# Mutational analysis of a minibinder against a bacterial metallothionein repressor

The starting design is a helical minibinder of 76 residues that rests its first two helices against a bacterial metallothionein repressor. Nothing here has been measured: all structures and all effects on binding are computed predictions.

Target sequence: MTDHSGKILNQAKAQRMAEFFGVLGDANRWRILSALATGEMRVGELAAAVEMSESAVSHQLRTLRTARLVSYRKEGRNVIYRLKDHHILNLYRDASEHLDEPEDGHTH

Starting design: SSLERIMERLVELAEALAESAMEDEDDDETFAFTKRFLADSKRLVAELAGGDEELLQRLNRRLDEAEERLDRRRRQ

Structure prediction before any mutation:
Amino acid sequence: MTDHSGKILNQAKAQRMAEFFGVLGDANRWRILSALATGEMRVGELAAAVEMSESAVSHQLRTLRTARLVSYRKEGRNVIYRLKDHHILNLYRDASEHLDEPEDGHTH
Amino acid sequence: SSLERIMERLVELAEALAESAMEDEDDDETFAFTKRFLADSKRLVAELAGGDEELLQRLNRRLDEAEERLDRRRRQ
Repeated sequence: MTDHSGKILNQAKAQRMAEFFGVLGDANRWRILSALATGEMRVGELAAAVEMSESAVSHQLRTLRTARLVSYRKEGRNVIYRLKDHHILNLYRDASEHLDEPEDGHTH
Repeated sequence: SSLERIMERLVELAEALAESAMEDEDDDETFAFTKRFLADSKRLVAELAGGDEELLQRLNRRLDEAEERLDRRRRQ
């Protein structure tokens, strides 16, 4: 079975991420953030990577840009999106690692 | 611990977002989102601290200071 989001969160893990944070409670938003963690992308590439329409991705990107979680640059007619800086990347990585931890080993 | 590290990263991000929002005058949407992110970060830190009151108070102080700086700039 192929994991299409090897470095991009699949829908189930993205939903767990959204539930874990609460404040960032949109699984599609986390899938977009995780995709950008692998490298900068155009809207079409991002839409394919996270299996959303370009319209839906564009809407999410506007929200993320307003929140200063992503930024973009123009190269001719292309708009290239990336994570704003290391802060969101570091949070994503540590949270993702935590969600992958085994649940055994309870202590008081 | 991984939870303590996550809370630290969350607070670091919240501080960075507040600082960024202070640089862009006249962007009400950015300020509103940043204020919401700060408030939600305080709630999340409280949930994750697990009764560690010293950690909770330390992280909340940082979030409160960031919010105070943001609010001060907005009023100017």

On binder helix 1, L3 and I6 lie against target F20 and H98, while R5 and R9 form salt bridges with target D94. Further along, L13 meets target L69, H87 and I88, and L17 meets target R68 and L69. In the binder's connecting loop, D24 pairs with target R68. Helix 2 then lays F33, F37, D40, L44 and L48 against target A67, L24, V23, F21 and F20, respectively. Each variant is made from and compared with the reference, the best design so far.

1. At first pass, D24E/F33A seems neutral for predicted binding. The longer glutamate in the binder's loop keeps the salt bridge with target R68, and alanine at 33 still touches target A67, suggesting that the aromatic ring is dispensable. Binder D40 also gains contact with target L24. The starting design remains the reference.

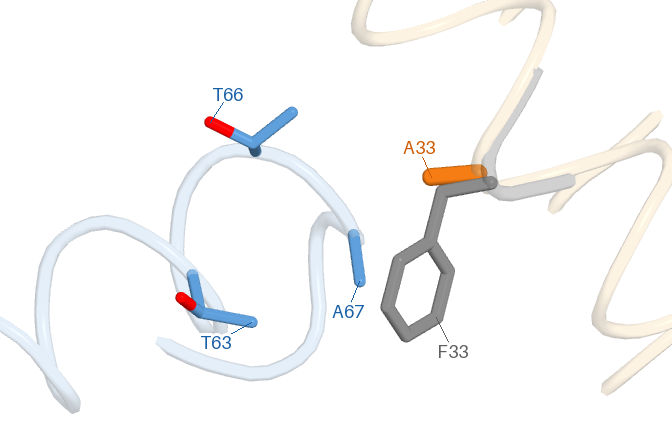
F33A beside target T63, T66 and A67, with the old side chain gray, the new one orange and target residues blue. Here and below, any dashes link polar atoms that lie close in one sampled model; some don't hold up in repeat predictions, and the text doesn't count them.

2. Under the A16S/D40G/R43E/L44V variant, interaction with the target is predicted to be disfavoured. In the reference, binder A16, D40 and L44 touch target H87, V23 and F21, respectively, while R43 has no lasting partner. The variant cannot be placed reliably, so its contacts are unknown. Glycine and valine both favour helices less than the residues they replace, and together might unsettle helix 2.

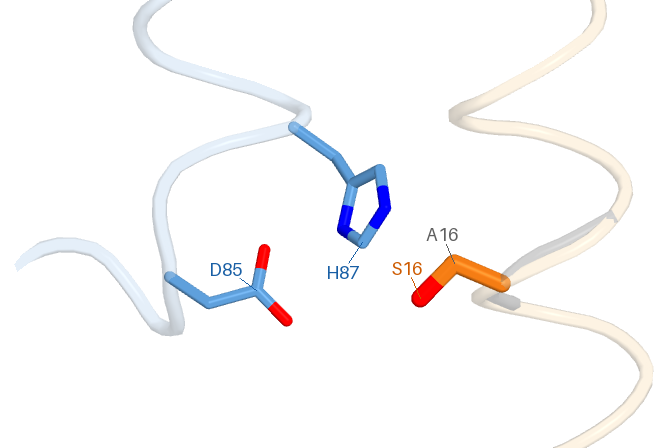
A16S near target D85 and H87, with the variant overlaid on the reference pose.

3. For R5K/E12S/S20E/E29N, the computed call is worse binding. Binder R5 originally pairs with target D94, whereas E12 only grazes target H87, S20 target R68 and K84, and E29 target T66. No dependable arrangement emerges for the variant. Lysine keeps the charge but lacks arginine's forked hydrogen-bonding group, a possible cost that cannot be separated from the other mutations.

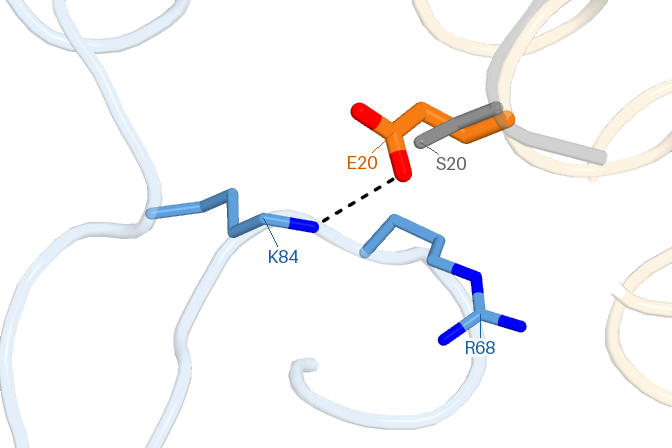
S20E with target R68 and K84.

4. Predicted affinity after S41A stands level with that of the reference. Neither serine nor alanine at this helix 2 position makes sustained contact with the target, so removing the hydroxyl apparently matters little to the interface. The mutation is not retained.

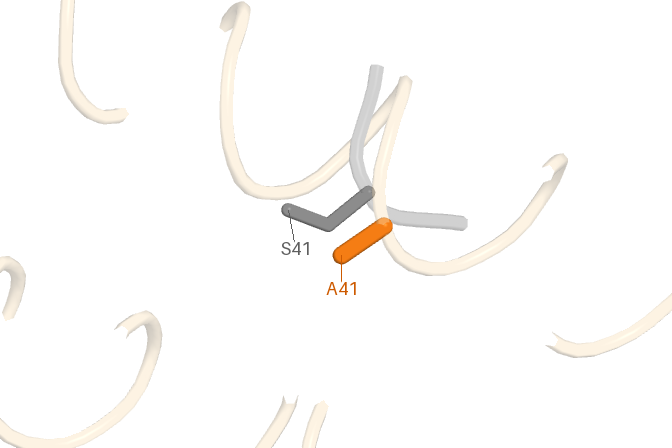
S41A, with no target residue near enough to be drawn.

5. The binder is changed by D24E/D40G, and no net effect on binding is expected. Binder E24 keeps the salt bridge to target R68 but loses close packing with it, and G40 only brushes target V23. A new backbone hydrogen bond between binder S20 and target R68 may offset these losses. The aspartate at 40 appears inessential, and the reference is unchanged.

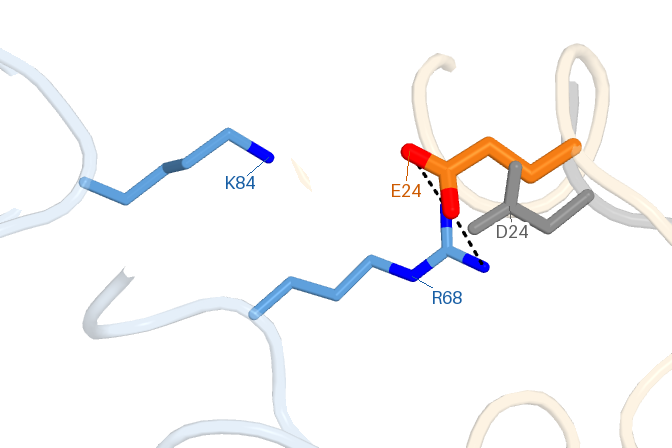
D24E with target R68 and K84.

6. On a first reading, L3I/R9Q/L10Y/L44A seems to hurt predicted binding. In the reference, binder L3 contacts target F20 and H98, R9 spans target N90, L91 and D94, L10 skims target L91, and L44 meets target F21. The variant's position is uncertain. Glutamine cannot preserve the salt bridge, alanine offers less hydrophobic surface and tyrosine needs more room; any of these could contribute.

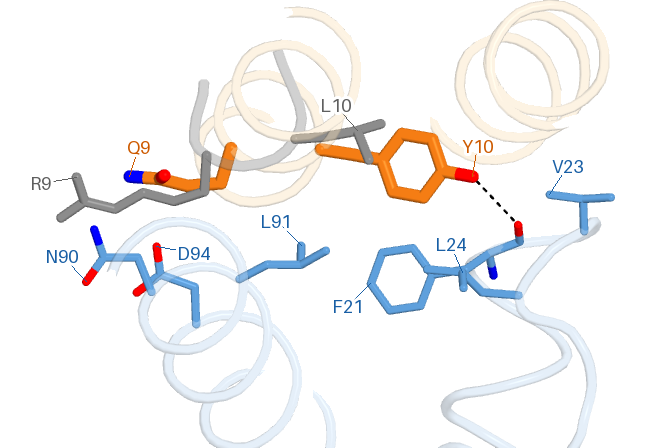
R9Q and L10Y among target F21, V23, L24, N90, L91 and D94.

7. With A16D/D40M, the modelled interaction is strongly disfavoured. Binder A16 originally lies against target H87, and D40 against target V23, but the new contacts cannot be established. An aspartate at 16 would bring negative charge near target D85, making repulsion a plausible cause, although a cost from the methionine is not excluded.

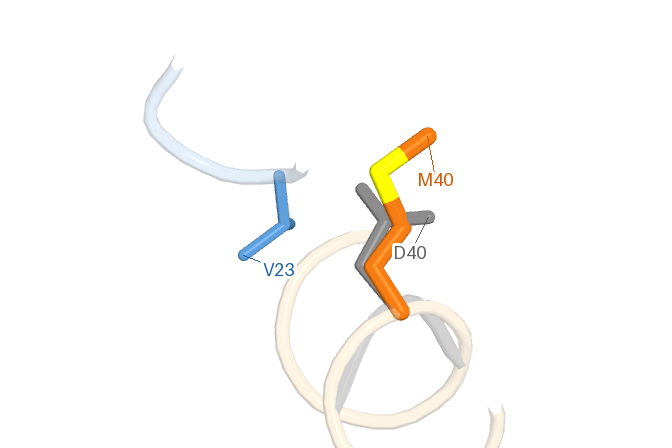
D40M beside target V23, with the variant overlaid on the reference pose.

8. The prediction for I6L/R9E is far worse binding. Binder I6 normally nestles among target F20, D94, A95 and H98, next to the salt bridge from binder R9 to target D94. The variant has no convincing placement. Charge reversal probably turns attraction to that aspartate into repulsion, and leucine's different branching may also fit less well.

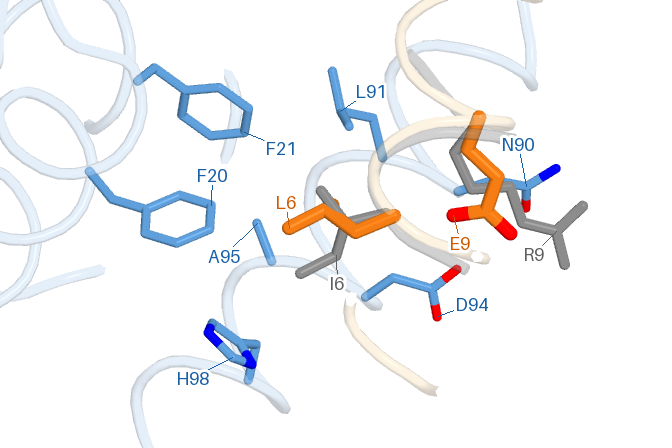
I6L and R9E with target F20, F21, N90, L91, D94, A95 and H98.

9. Computed affinity after L3N/I6M/E12D/D40Y falls below that of the reference. Binder L3 and I6 had shared target F20 and H98, with E12 at the fringe of target H87 and D40 against target V23. The resulting complex is too uncertain to interpret. Polar asparagine and flexible methionine may cover the aromatic patch less well, but no mutation is isolated.

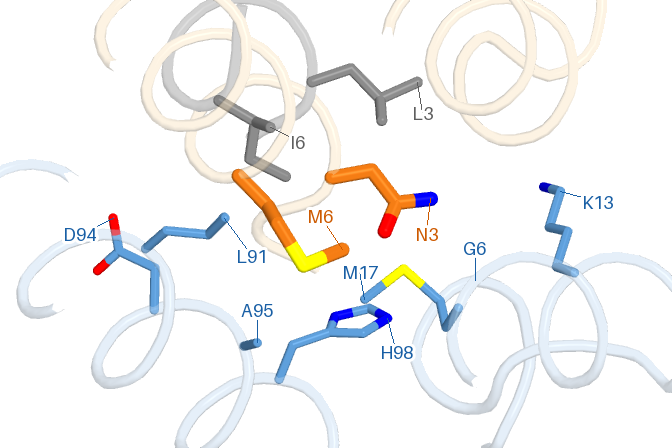
I6M and L3N with target G6, K13, M17, L91, D94, A95 and H98.

10. The binder receives R5Q/L10I/E29K/F33Y, and what follows is a predicted impairment of binding. Before mutation, binder R5 pairs with target D94 and F33 rests on target A67, while L10 and E29 lightly touch target L91 and T66. No trustworthy contacts are available afterwards. Loss of the positive charge facing target D94 is one reasonable explanation among several.

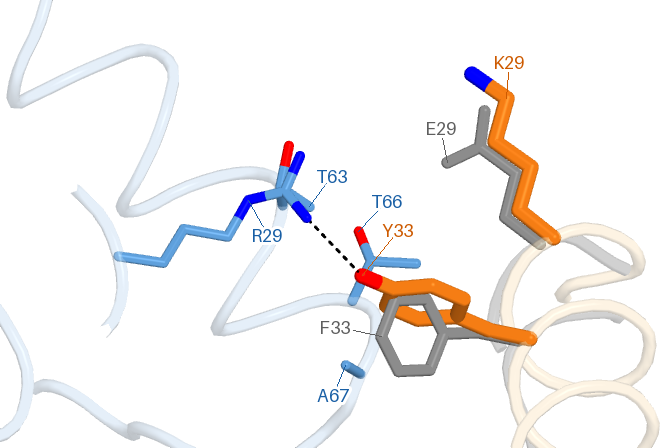
F33Y and E29K with target R29, T63, T66 and A67.

11. At first look, L3A/S20K seems to hurt predicted binding severely. Binder L3 had covered target F20 and H98, and S20 sat at the edge of target R68 and K84. The variant finds no well-defined seat. Alanine would strip away hydrophobic packing, while lysine would approach two positive side chains, so either or both may be responsible.

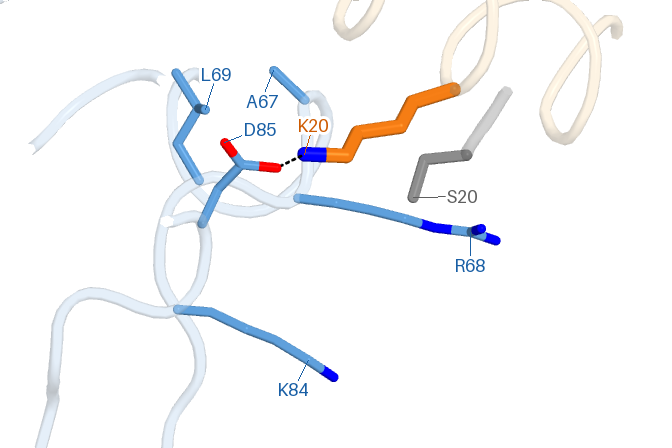
S20K with target A67, R68, L69, K84 and D85.

12. Under A16S alone, interaction with the target is expected to be unaffected. Serine keeps alanine's contact with target H87 and adds hydrogen bonds to target D85 and H87. These may merely repay the cost of taking the hydroxyl out of water. The result suggests that the loss in variant 2 involves its other mutations. The starting design is still the reference.

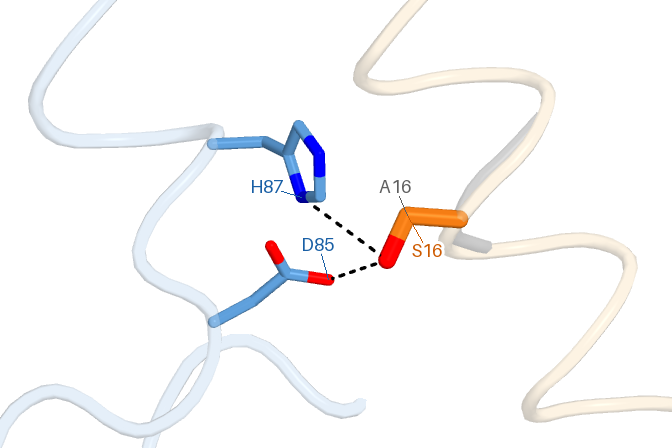
A16S near target D85 and H87, with the earlier binder overlaid on the new pose.

13. For E47R, the computed call is far better binding. Glutamate at this helix 2 position has no stable target contact, whereas arginine hydrogen-bonds to the backbone of target F20. Arginine is long and can donate to a backbone carbonyl, which glutamate cannot, and this probably secures that end of the interface. Positive charge may also suit nearby target E19, although no salt bridge is seen. This variant becomes the reference.

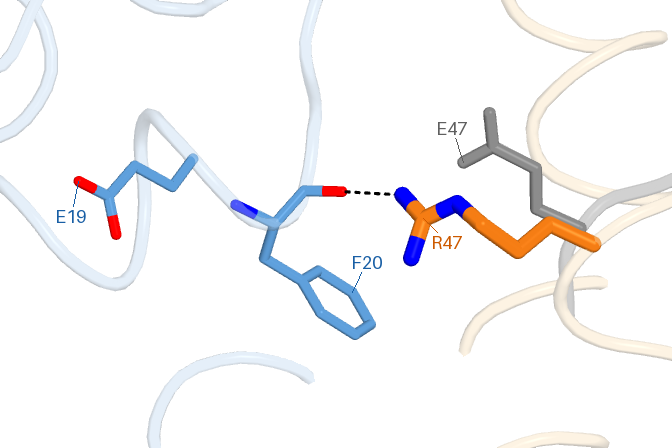
E47R with target E19 and F20.

14. Predicted affinity after A16S/S20D/D24E/F33A stands above that of the reference. Binder D20 lies against target R68 and forms a salt bridge with target K84, residues the serine only grazed, though it also nears the like charge of target D85. Binder S16 adds a hydrogen bond to target H87, E24 largely lets go of target R68, and A33 touches target T66 and A67 where phenylalanine had touched L24 and A67. The other mutations were neutral earlier, which hints at S20D without isolating it. All four are carried forward.

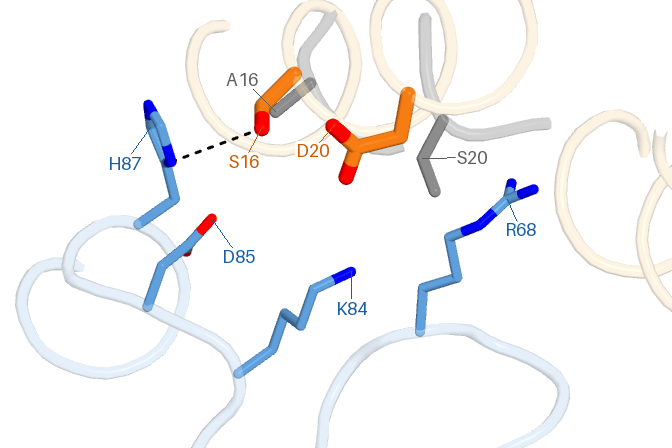
S20D and A16S with target R68, K84, D85 and H87.

15. The binder is changed by L13I/L17K, and a large impairment of binding is predicted. In the reference, binder L13 fits against target L69, H87 and I88, and L17 against target R68. The variant cannot be positioned with confidence. Isoleucine may fit the largely hydrophobic site poorly, and lysine would put positive charge beside an arginine. Neither mutation is kept.

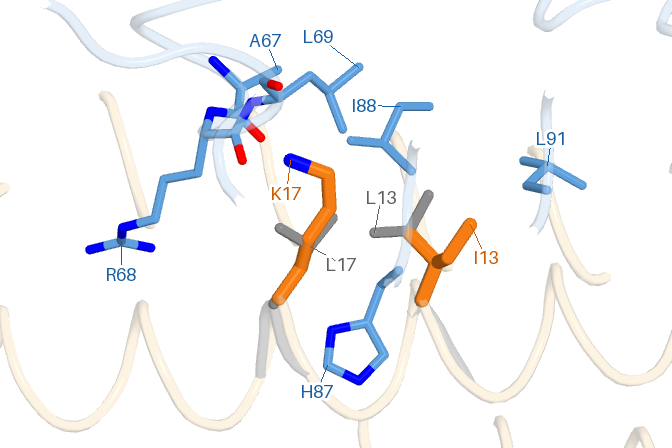
L13I and L17K near target A67, R68, L69, H87, I88 and L91, with the variant overlaid on the reference pose.

16. On first inspection, A18V/L44V seems to help predicted binding. Binder position 18 has no persistent target contact before or after, and V44 keeps leucine's contacts with target F21 and L24. Elsewhere, binder I6 reaches target F21, E24 gains a salt bridge with target K84, and E25 gains a backbone hydrogen bond with target R68. Binder R9 loses packing on target D94 but stays paired with it. The local contacts do not explain the gain, which may reflect a small resettling of the binder. Both mutations are retained.

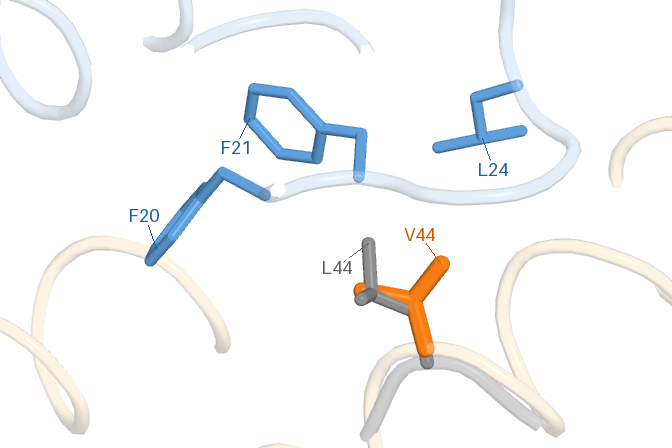
L44V with target F20, F21 and L24.

The best design overall is variant 16, which carries A16S/A18V/S20D/D24E/F33A/L44V/E47R. Its interface is modelled with confidence, and it is predicted to bind far better than the starting design.

Final design: SSLERIMERLVELAESLVEDAMEEEDDDETFAATKRFLADSKRVVARLAGGDEELLQRLNRRLDEAEERLDRRRRQ

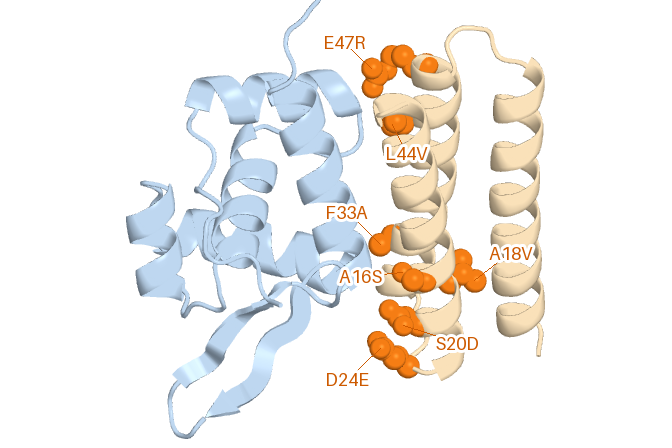
The final complex, with the target pale blue, the binder pale orange and side chains that differ from the start as orange spheres.

Taken together, the predictions favour a hydrophobic binder face bordered by matched charges. Binder L3, I6, L10, F37, V44 and L48 cover the surface formed by target F20, F21, L24 and L91, while binder L13 and L17 cover the region around target L69. Arginines at binder positions 5 and 9 complement target D94, and acidic residues at 20 and 24 complement target R68 and K84. The clearest single preference is for arginine at binder position 47, which in the final design hydrogen-bonds to the backbone of target F20 and F21. Small residues suffice at binder positions 16 and 33, and position 40 tolerates glycine in at least one setting.

The predictions disfavour variants that shrink binder L3 or make it polar, reshape I6 or L13, or replace the arginines facing target D94. They also argue against lysine at binder positions 17 and 20, near target R68, and aspartate at 16, near target D85. These cautions all come from combined mutations whose complexes are uncertain, so they are inferences about which chemistry to avoid and do not establish the cost of any single residue.